# Nanobody variants against a YlbF family regulator

The target was a YlbF family regulator from a Syntrophomonadaceae bacterium, and the binding site lay across its helices.

Target sequence: MSVFQKAKELALEIKQSQEYQEVRRTGQDVQNNEEARQIVEDIQNAQAQIEFFQNSGMPPSEEQIEEFNNIRLKMQGNSLIQAYLKAQDDYSQLMQQINQSISDEVNN

Starting nanobody: EVQLVESGGGLVQAGGSLRLSCAASGSISSVEFIGWYRQAPGKQRVVVASIFINGVKIYSNSVKGRFTISRDNAKNTVYLQMNSLKPEDTAVYYCWLRTESSEFYWGQGTQVTVSS

Backbone model:
Amino acid sequence: MSVFQKAKELALEIKQSQEYQEVRRTGQDVQNNEEARQIVEDIQNAQAQIEFFQNSGMPPSEEQIEEFNNIRLKMQGNSLIQAYLKAQDDYSQLMQQINQSISDEVNN
Amino acid sequence: EVQLVESGGGLVQAGGSLRLSCAASGSISSVEFIGWYRQAPGKQRVVVASIFINGVKIYSNSVKGRFTISRDNAKNTVYLQMNSLKPEDTAVYYCWLRTESSEFYWGQGTQVTVSS
Repeated sequence: MSVFQKAKELALEIKQSQEYQEVRRTGQDVQNNEEARQIVEDIQNAQAQIEFFQNSGMPPSEEQIEEFNNIRLKMQGNSLIQAYLKAQDDYSQLMQQINQSISDEVNN
Repeated sequence: EVQLVESGGGLVQAGGSLRLSCAASGSISSVEFIGWYRQAPGKQRVVVASIFINGVKIYSNSVKGRFTISRDNAKNTVYLQMNSLKPEDTAVYYCWLRTESSEFYWGQGTQVTVSS
């Protein structure tokens, strides 16, 4: 069995983890809620506008920064988005633990 | 360093369908998000649909239920299936992504025109 086949088997196990499934469940909750979906849309739009100005060599305006920060406050106050962000963090910690386990065994 | 090339735009009558493709140079499996935005004449660019980590898909309110985003990692390609098109969907559609290191990439866009 090749190392690549083992990696695929590991990926299948990762997809069965609670952490992986919580990202998908909470993401679906955000997608199914009009207010949460609008906040995500708003933050993506605000970030895109800042990025397009920076690519043109222009710093973001005070108005753009204020708008971005106001949307961040809305994100912080939305329980569905916060659950989604928590799930992402938990998944990131799982992946860090897996990578550490692989590194420990390879270097042992 | 990612290059994005959009295709599939064109002229279509209201109520019709169109499928956009975005081909990427290099892997798109480790990005924070990848998706589509559009810019109508005289307006700001706005997000249409995105795929986030673990396959989480989020649509803007204006297109939810009509558009479907998908991707094929083996082909490094993202698709936007647009159904029930309306004249207000007329815009230049751009593929864009953000890497996990916070780099943004976008293509040159493809024109979609919906006639009544």

Numbering is sequential along each chain and follows no antibody scheme. Initially, the nanobody's CDR2 lay against target Val23, Val40 and Tyr84, its framework against target Glu41 and Asn45, and CDR3 near target Glu51. All structures and binding outcomes were computed, and none was measured. Each variant was built on and compared with the template, meaning the best design so far.

## Variant 1

With Val56Leu, Lys57Thr and Ile58Glu, the complex was predicted to form far less readily. In the template's CDR2, Val56 had rested against target Val23, Gly27 and Tyr84, and Ile58 against target Val40. The variant could not be placed reliably. Extra bulk or a charge on this largely nonpolar surface may have been responsible.

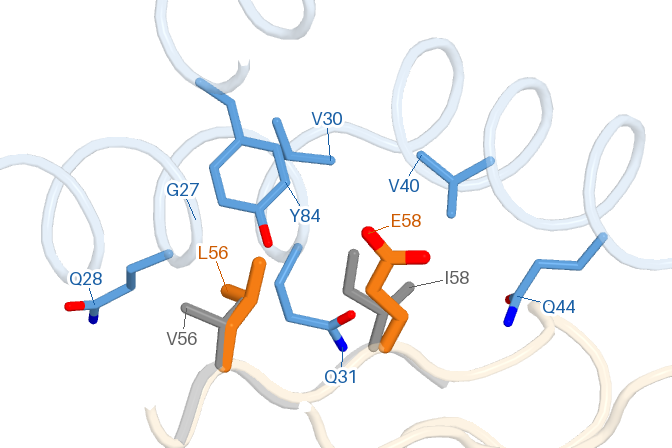
Ile58Glu and Val56Leu overlaid on the template's pose, with old side chains gray, new ones orange, and target residues including Gly27, Val40 and Tyr84 blue. The close-ups each come from a single predicted structure, whose polar contacts are dashed; only those that persist from model to model count as bonds in the text.

## Variant 2

Phe52Ile, Val56Phe and Arg98Tyr were together predicted to be strongly affinity-reducing. Binder Phe52 had touched target Gln44, while Arg98 in CDR3 had only grazed target Gln47. No dependable binding arrangement emerged, so crowding by the larger Phe56 remained a conjecture.

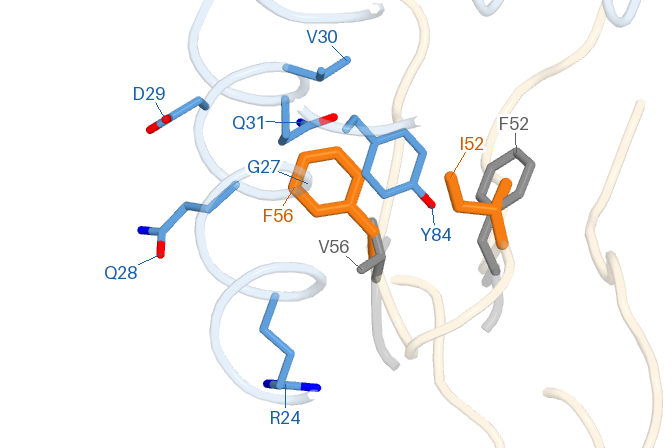
Val56Phe and Phe52Ile overlaid on the template's pose near target Gly27, Val30 and Tyr84.

## Variant 3

For Ser50Glu, Ile58Val and Tyr59Thr, the computed binding verdict was highly unfavorable. In CDR2, Ser50 had hydrogen-bonded to target Gln44, and the Tyr59 backbone to target Gln31. The variant's placement was too uncertain to assign contacts, though glutamate may have been too large for the serine's space.

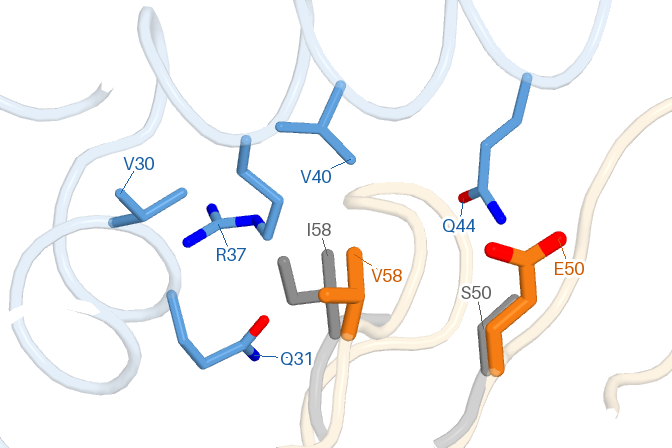
Ile58Val and Ser50Glu overlaid on the template's pose near target Val40 and Gln44.

## Variant 4

Following Gly55Asn, predicted binding was enhanced. The CDR2 glycine had hardly reached target Arg24, whereas asparagine made a backbone hydrogen bond with it. Asparagine is less flexible than glycine and may also have steadied the loop. This variant became the template.

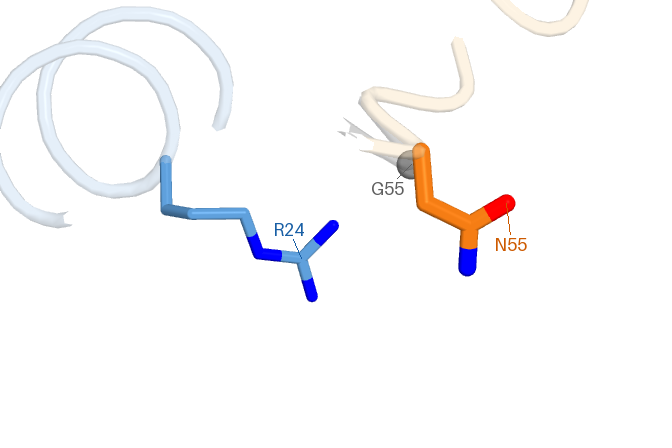
Gly55Asn beside target Arg24.

## Variant 5

With Phe52Tyr in place, modelled engagement of the target was far worse than the template's. Packing against target Gln44 gave way to a hydrogen bond, and framework Val47 lost its contact with that glutamine. Tyrosine adds only a hydroxyl, which suggested that extra length or polarity at the ring's tip fitted poorly.

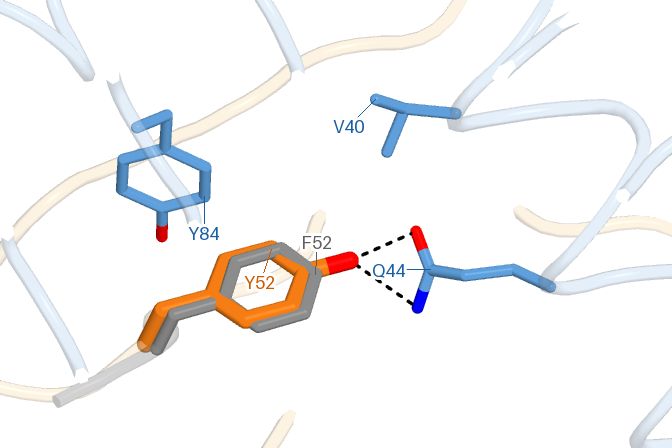
Phe52Tyr with target Val40, Gln44 and Tyr84.

## Variant 6

The predicted outcome of Phe52Gly was essentially no change in engagement. Glycine made no lasting target contact, and binder Asn55 lost its bond to target Arg24, while binder Ile53 gained contact with target Tyr91. Neither the ring nor that bond appeared indispensable here. The template kept Phe52.

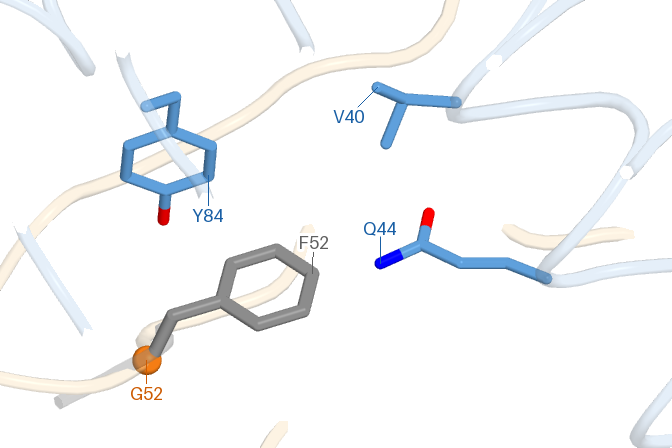
Phe52Gly with target Val40, Gln44 and Tyr84.

## Variant 7

After Asn55Leu, Tyr59Ala and Arg98Thr, the complex was expected to form far less readily. Leu55 lay against target Val23 and Arg24 without the earlier hydrogen bond. Ala59 lost the backbone bond to target Gln31, and Thr98 lacked the salt bridge that Arg98 had by then formed with target Glu51. The nanobody shifted, and the combined loss of polar links plausibly outweighed the new packing.

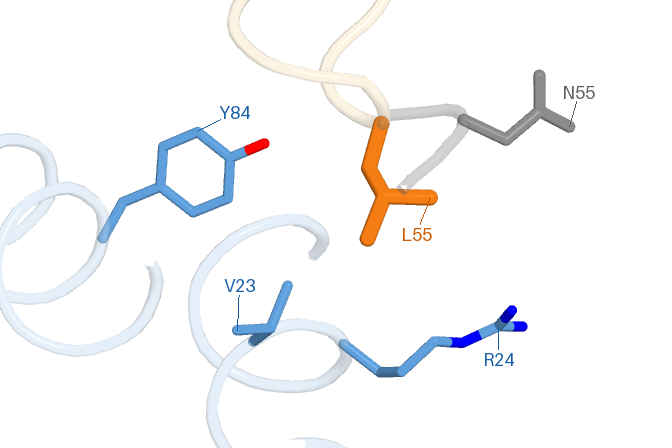
Asn55Leu with target Val23, Arg24 and Tyr84.

## Variant 8

Asn54Val and Phe104Arg were jointly predicted to be affinity-enhancing. In CDR2, Val54 gave up a hydrogen bond to target Tyr91 but kept the surrounding packing and extended it to target Arg24. In CDR3, Arg104 added a salt bridge to target Glu51, which phenylalanine had simply leaned on. Charge pairing was a plausible contributor, although neither replacement was tested alone. Both were carried forward.

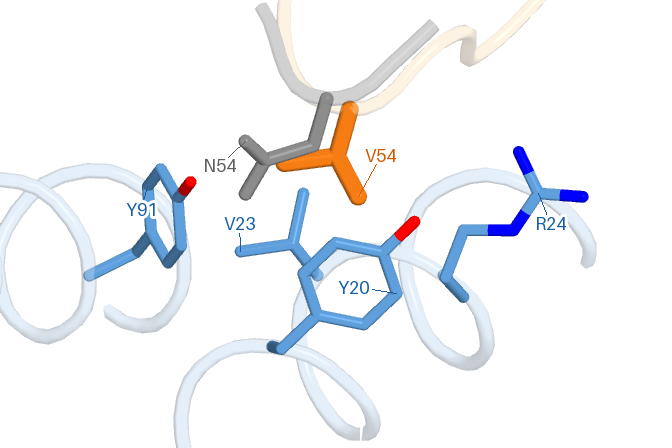
Asn54Val among target Tyr20, Val23, Arg24 and Tyr91.

## Variant 9

For Val54Asn, Ile58Leu and Arg104Glu, the modelled binding verdict was strongly unfavorable. No reliable complex was obtained. Glu104 put a negative charge where arginine had paired with target Glu51, so repulsion was a reasonable suspect. The reversion at binder position 54 and the reshaped side chain facing target Val40 could also have mattered.

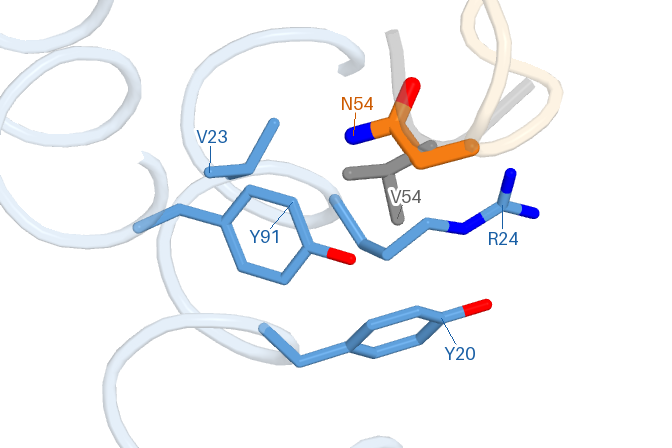
Val54Asn overlaid on the template's pose among target Tyr20, Val23, Arg24 and Tyr91.

## Variant 10

Following Ile53Leu, Trp96Tyr and Ser102Gly, computed binding was enhanced. Leu53 in CDR2 kept the contact with target Gln88 and also reached target Tyr84. In CDR3, Tyr96 only brushed target Glu51, and position 102 still had no stable contact.

The nanobody repositioned, bringing its Phe33 onto target Val40 and Gln44 and letting its Tyr37 hydrogen-bond to the target Gln44 backbone, while its Val54 let go of target Tyr20. The gain may have come from this overall fit. All three replacements entered the template.

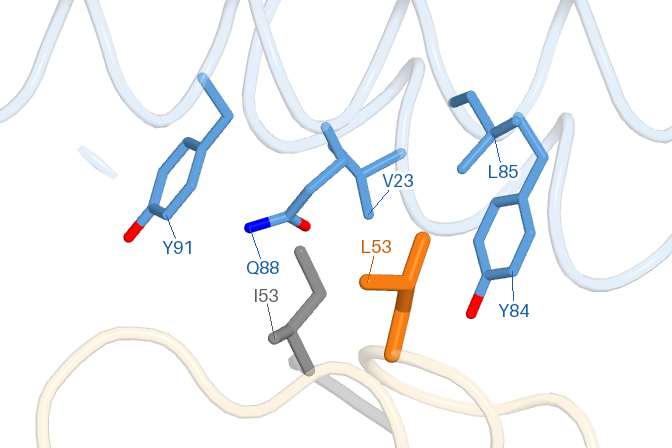
Ile53Leu near target Tyr84, Leu85 and Gln88.

## Variant 11

With Leu53Val, Ile58Tyr and Arg104Thr in place, predicted engagement fell far below the template's. Tyr58 added hydrogen bonds to target Glu41 and the target Arg37 backbone. However, the shorter Val53 lost target Tyr84, Thr104 could not form a salt bridge with target Glu51, and the nanobody moved. The new bonds apparently did not compensate.

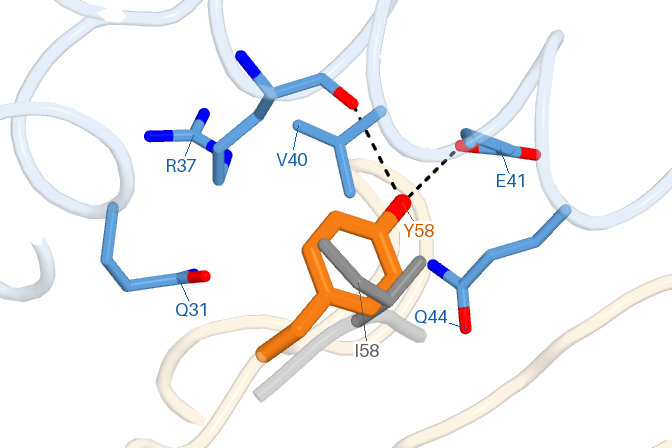
Ile58Tyr with target Arg37, Val40 and Glu41.

## Variant 12

The computed outcome of Asn55Gly, Lys57Thr and Arg104Glu was a large loss of engagement. Gly55 lost hydrogen bonds to target Arg24 and Tyr84, and Thr57 lost a backbone bond to target Gln31. In the shifted complex, Glu104 sat close to the like-charged target Glu51. Any of these could have contributed.

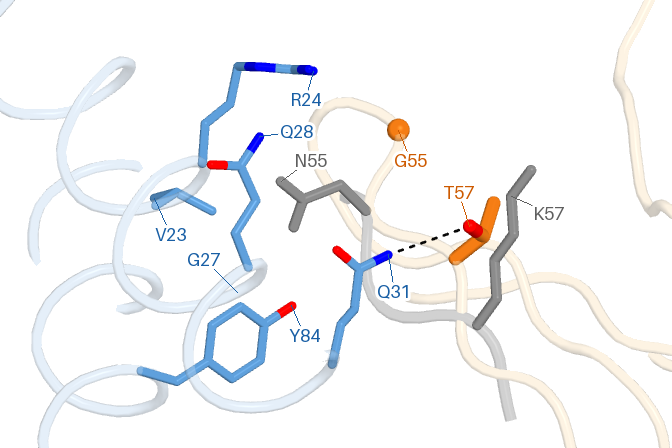
Asn55Gly and Lys57Thr near target Arg24, Gln31 and Tyr84.

## Variant 13

With Phe33Thr and Tyr96Ser, the complex was predicted to form about as readily. Thr33 in CDR1 lost the ring's packing against target Val40 and merely skimmed target Gln44. Ser96 made no persistent contact, while binder Arg98 gained one with target Gln47. Neither aromatic ring seemed essential, and the template was retained.

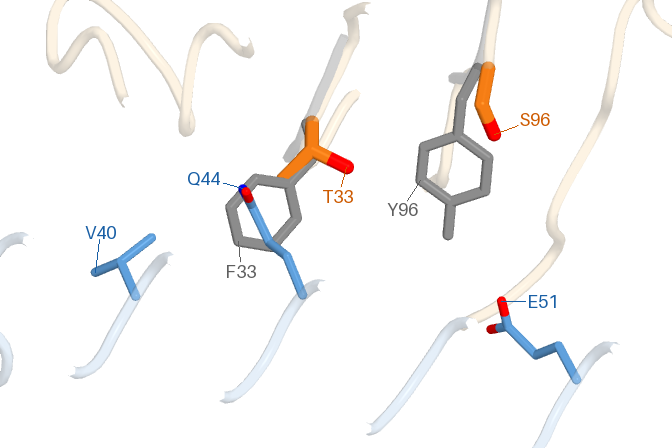
Phe33Thr and Tyr96Ser with target Val40, Gln44 and Glu51.

## Variant 14

Phe33Ser, Leu53Val and Tyr96Glu were together predicted to be affinity-reducing. Ser33 and Glu96 had no consistent target contact, and Val53 no longer reached target Tyr84. The nanobody shifted and lost framework hydrogen bonds to target Gln44 and Gln49. Because small residues at binder positions 33 and 96 had been tolerated, Val53 or the added negative charge seemed the likelier cause.

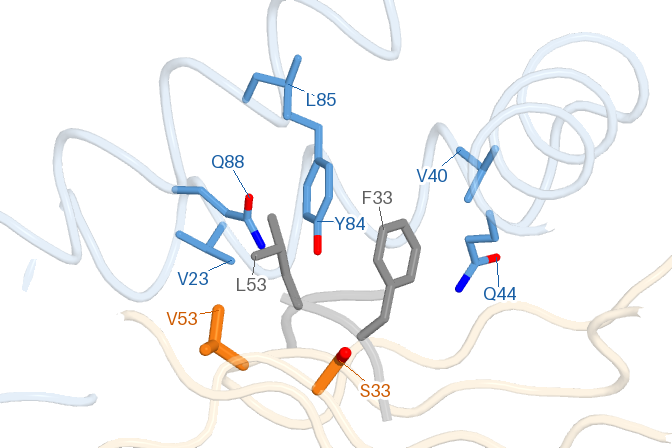
Leu53Val and Phe33Ser near target Val40, Gln44, Tyr84 and Gln88.

## Variant 15

For Ser50Leu and Arg104Leu, the predicted binding verdict was very unfavorable. Leu50 still touched target Gln44, and Leu104 still touched target Glu51, but the hydrogen bond and salt bridge were gone. Nonpolar contact appeared to be a poor substitute beside these polar partners, although the two effects could not be separated.

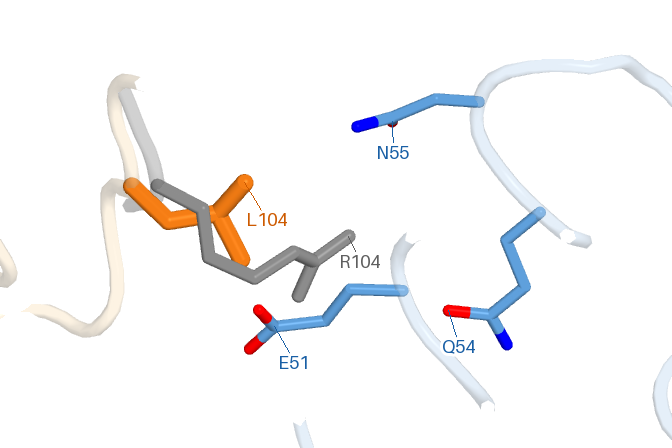
Arg104Leu with target Glu51, Gln54 and Asn55.

## Variant 16

Following Val56Ile, modelled binding was greatly reduced. Ile56 stayed against target Gly27 and Tyr84 but lost target Val30. Nearby, binder Phe52 lost its backbone bond to target Tyr84, and binder Asn55 its bond to the target Arg24 backbone. One extra methyl group probably disturbed the loop's close fit, consistent with the earlier variants carrying leucine or phenylalanine here.

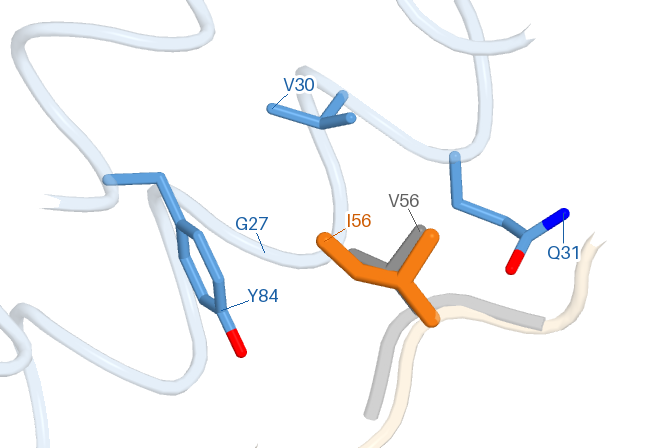
Val56Ile with target Gly27, Val30 and Tyr84.

## Final design and target preferences

Variant 10 was the best overall, with predicted binding far better than that of the starting nanobody. It carried Ile53Leu, Asn54Val, Gly55Asn, Trp96Tyr, Ser102Gly and Phe104Arg.

Final sequence: EVQLVESGGGLVQAGGSLRLSCAASGSISSVEFIGWYRQAPGKQRVVVASIFLVNVKIYSNSVKGRFTISRDNAKNTVYLQMNSLKPEDTAVYYCYLRTESGERYWGQGTQVTVSS

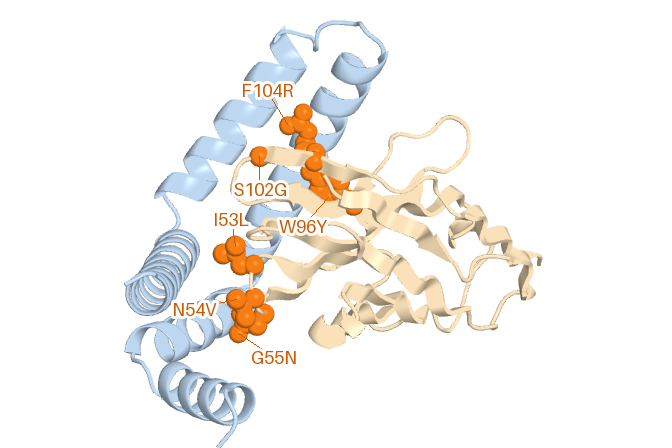
The final complex, with the target pale blue, the binder pale orange, and side chains differing from the start as orange spheres.

The predictions favored a CDR2 fitted closely around target Gly27 and Tyr84. The clearest evidence, from single replacements, supported asparagine over glycine at binder position 55 and a compact valine at 56. Combined replacements suggested nonpolar side chains at Leu53, Val54 and Ile58. On the polar part of the site, they pointed to a small hydrogen-bonding Ser50 facing target Gln44, and to positively charged Arg98 and Arg104 facing target Glu51.

Binder positions 33, 52 and 96 tolerated smaller residues in some variants. The predictions disfavored extra bulk at 56 and tyrosine at 52, along with combinations that enlarged Ser50 or replaced Arg104 with a neutral or acidic residue.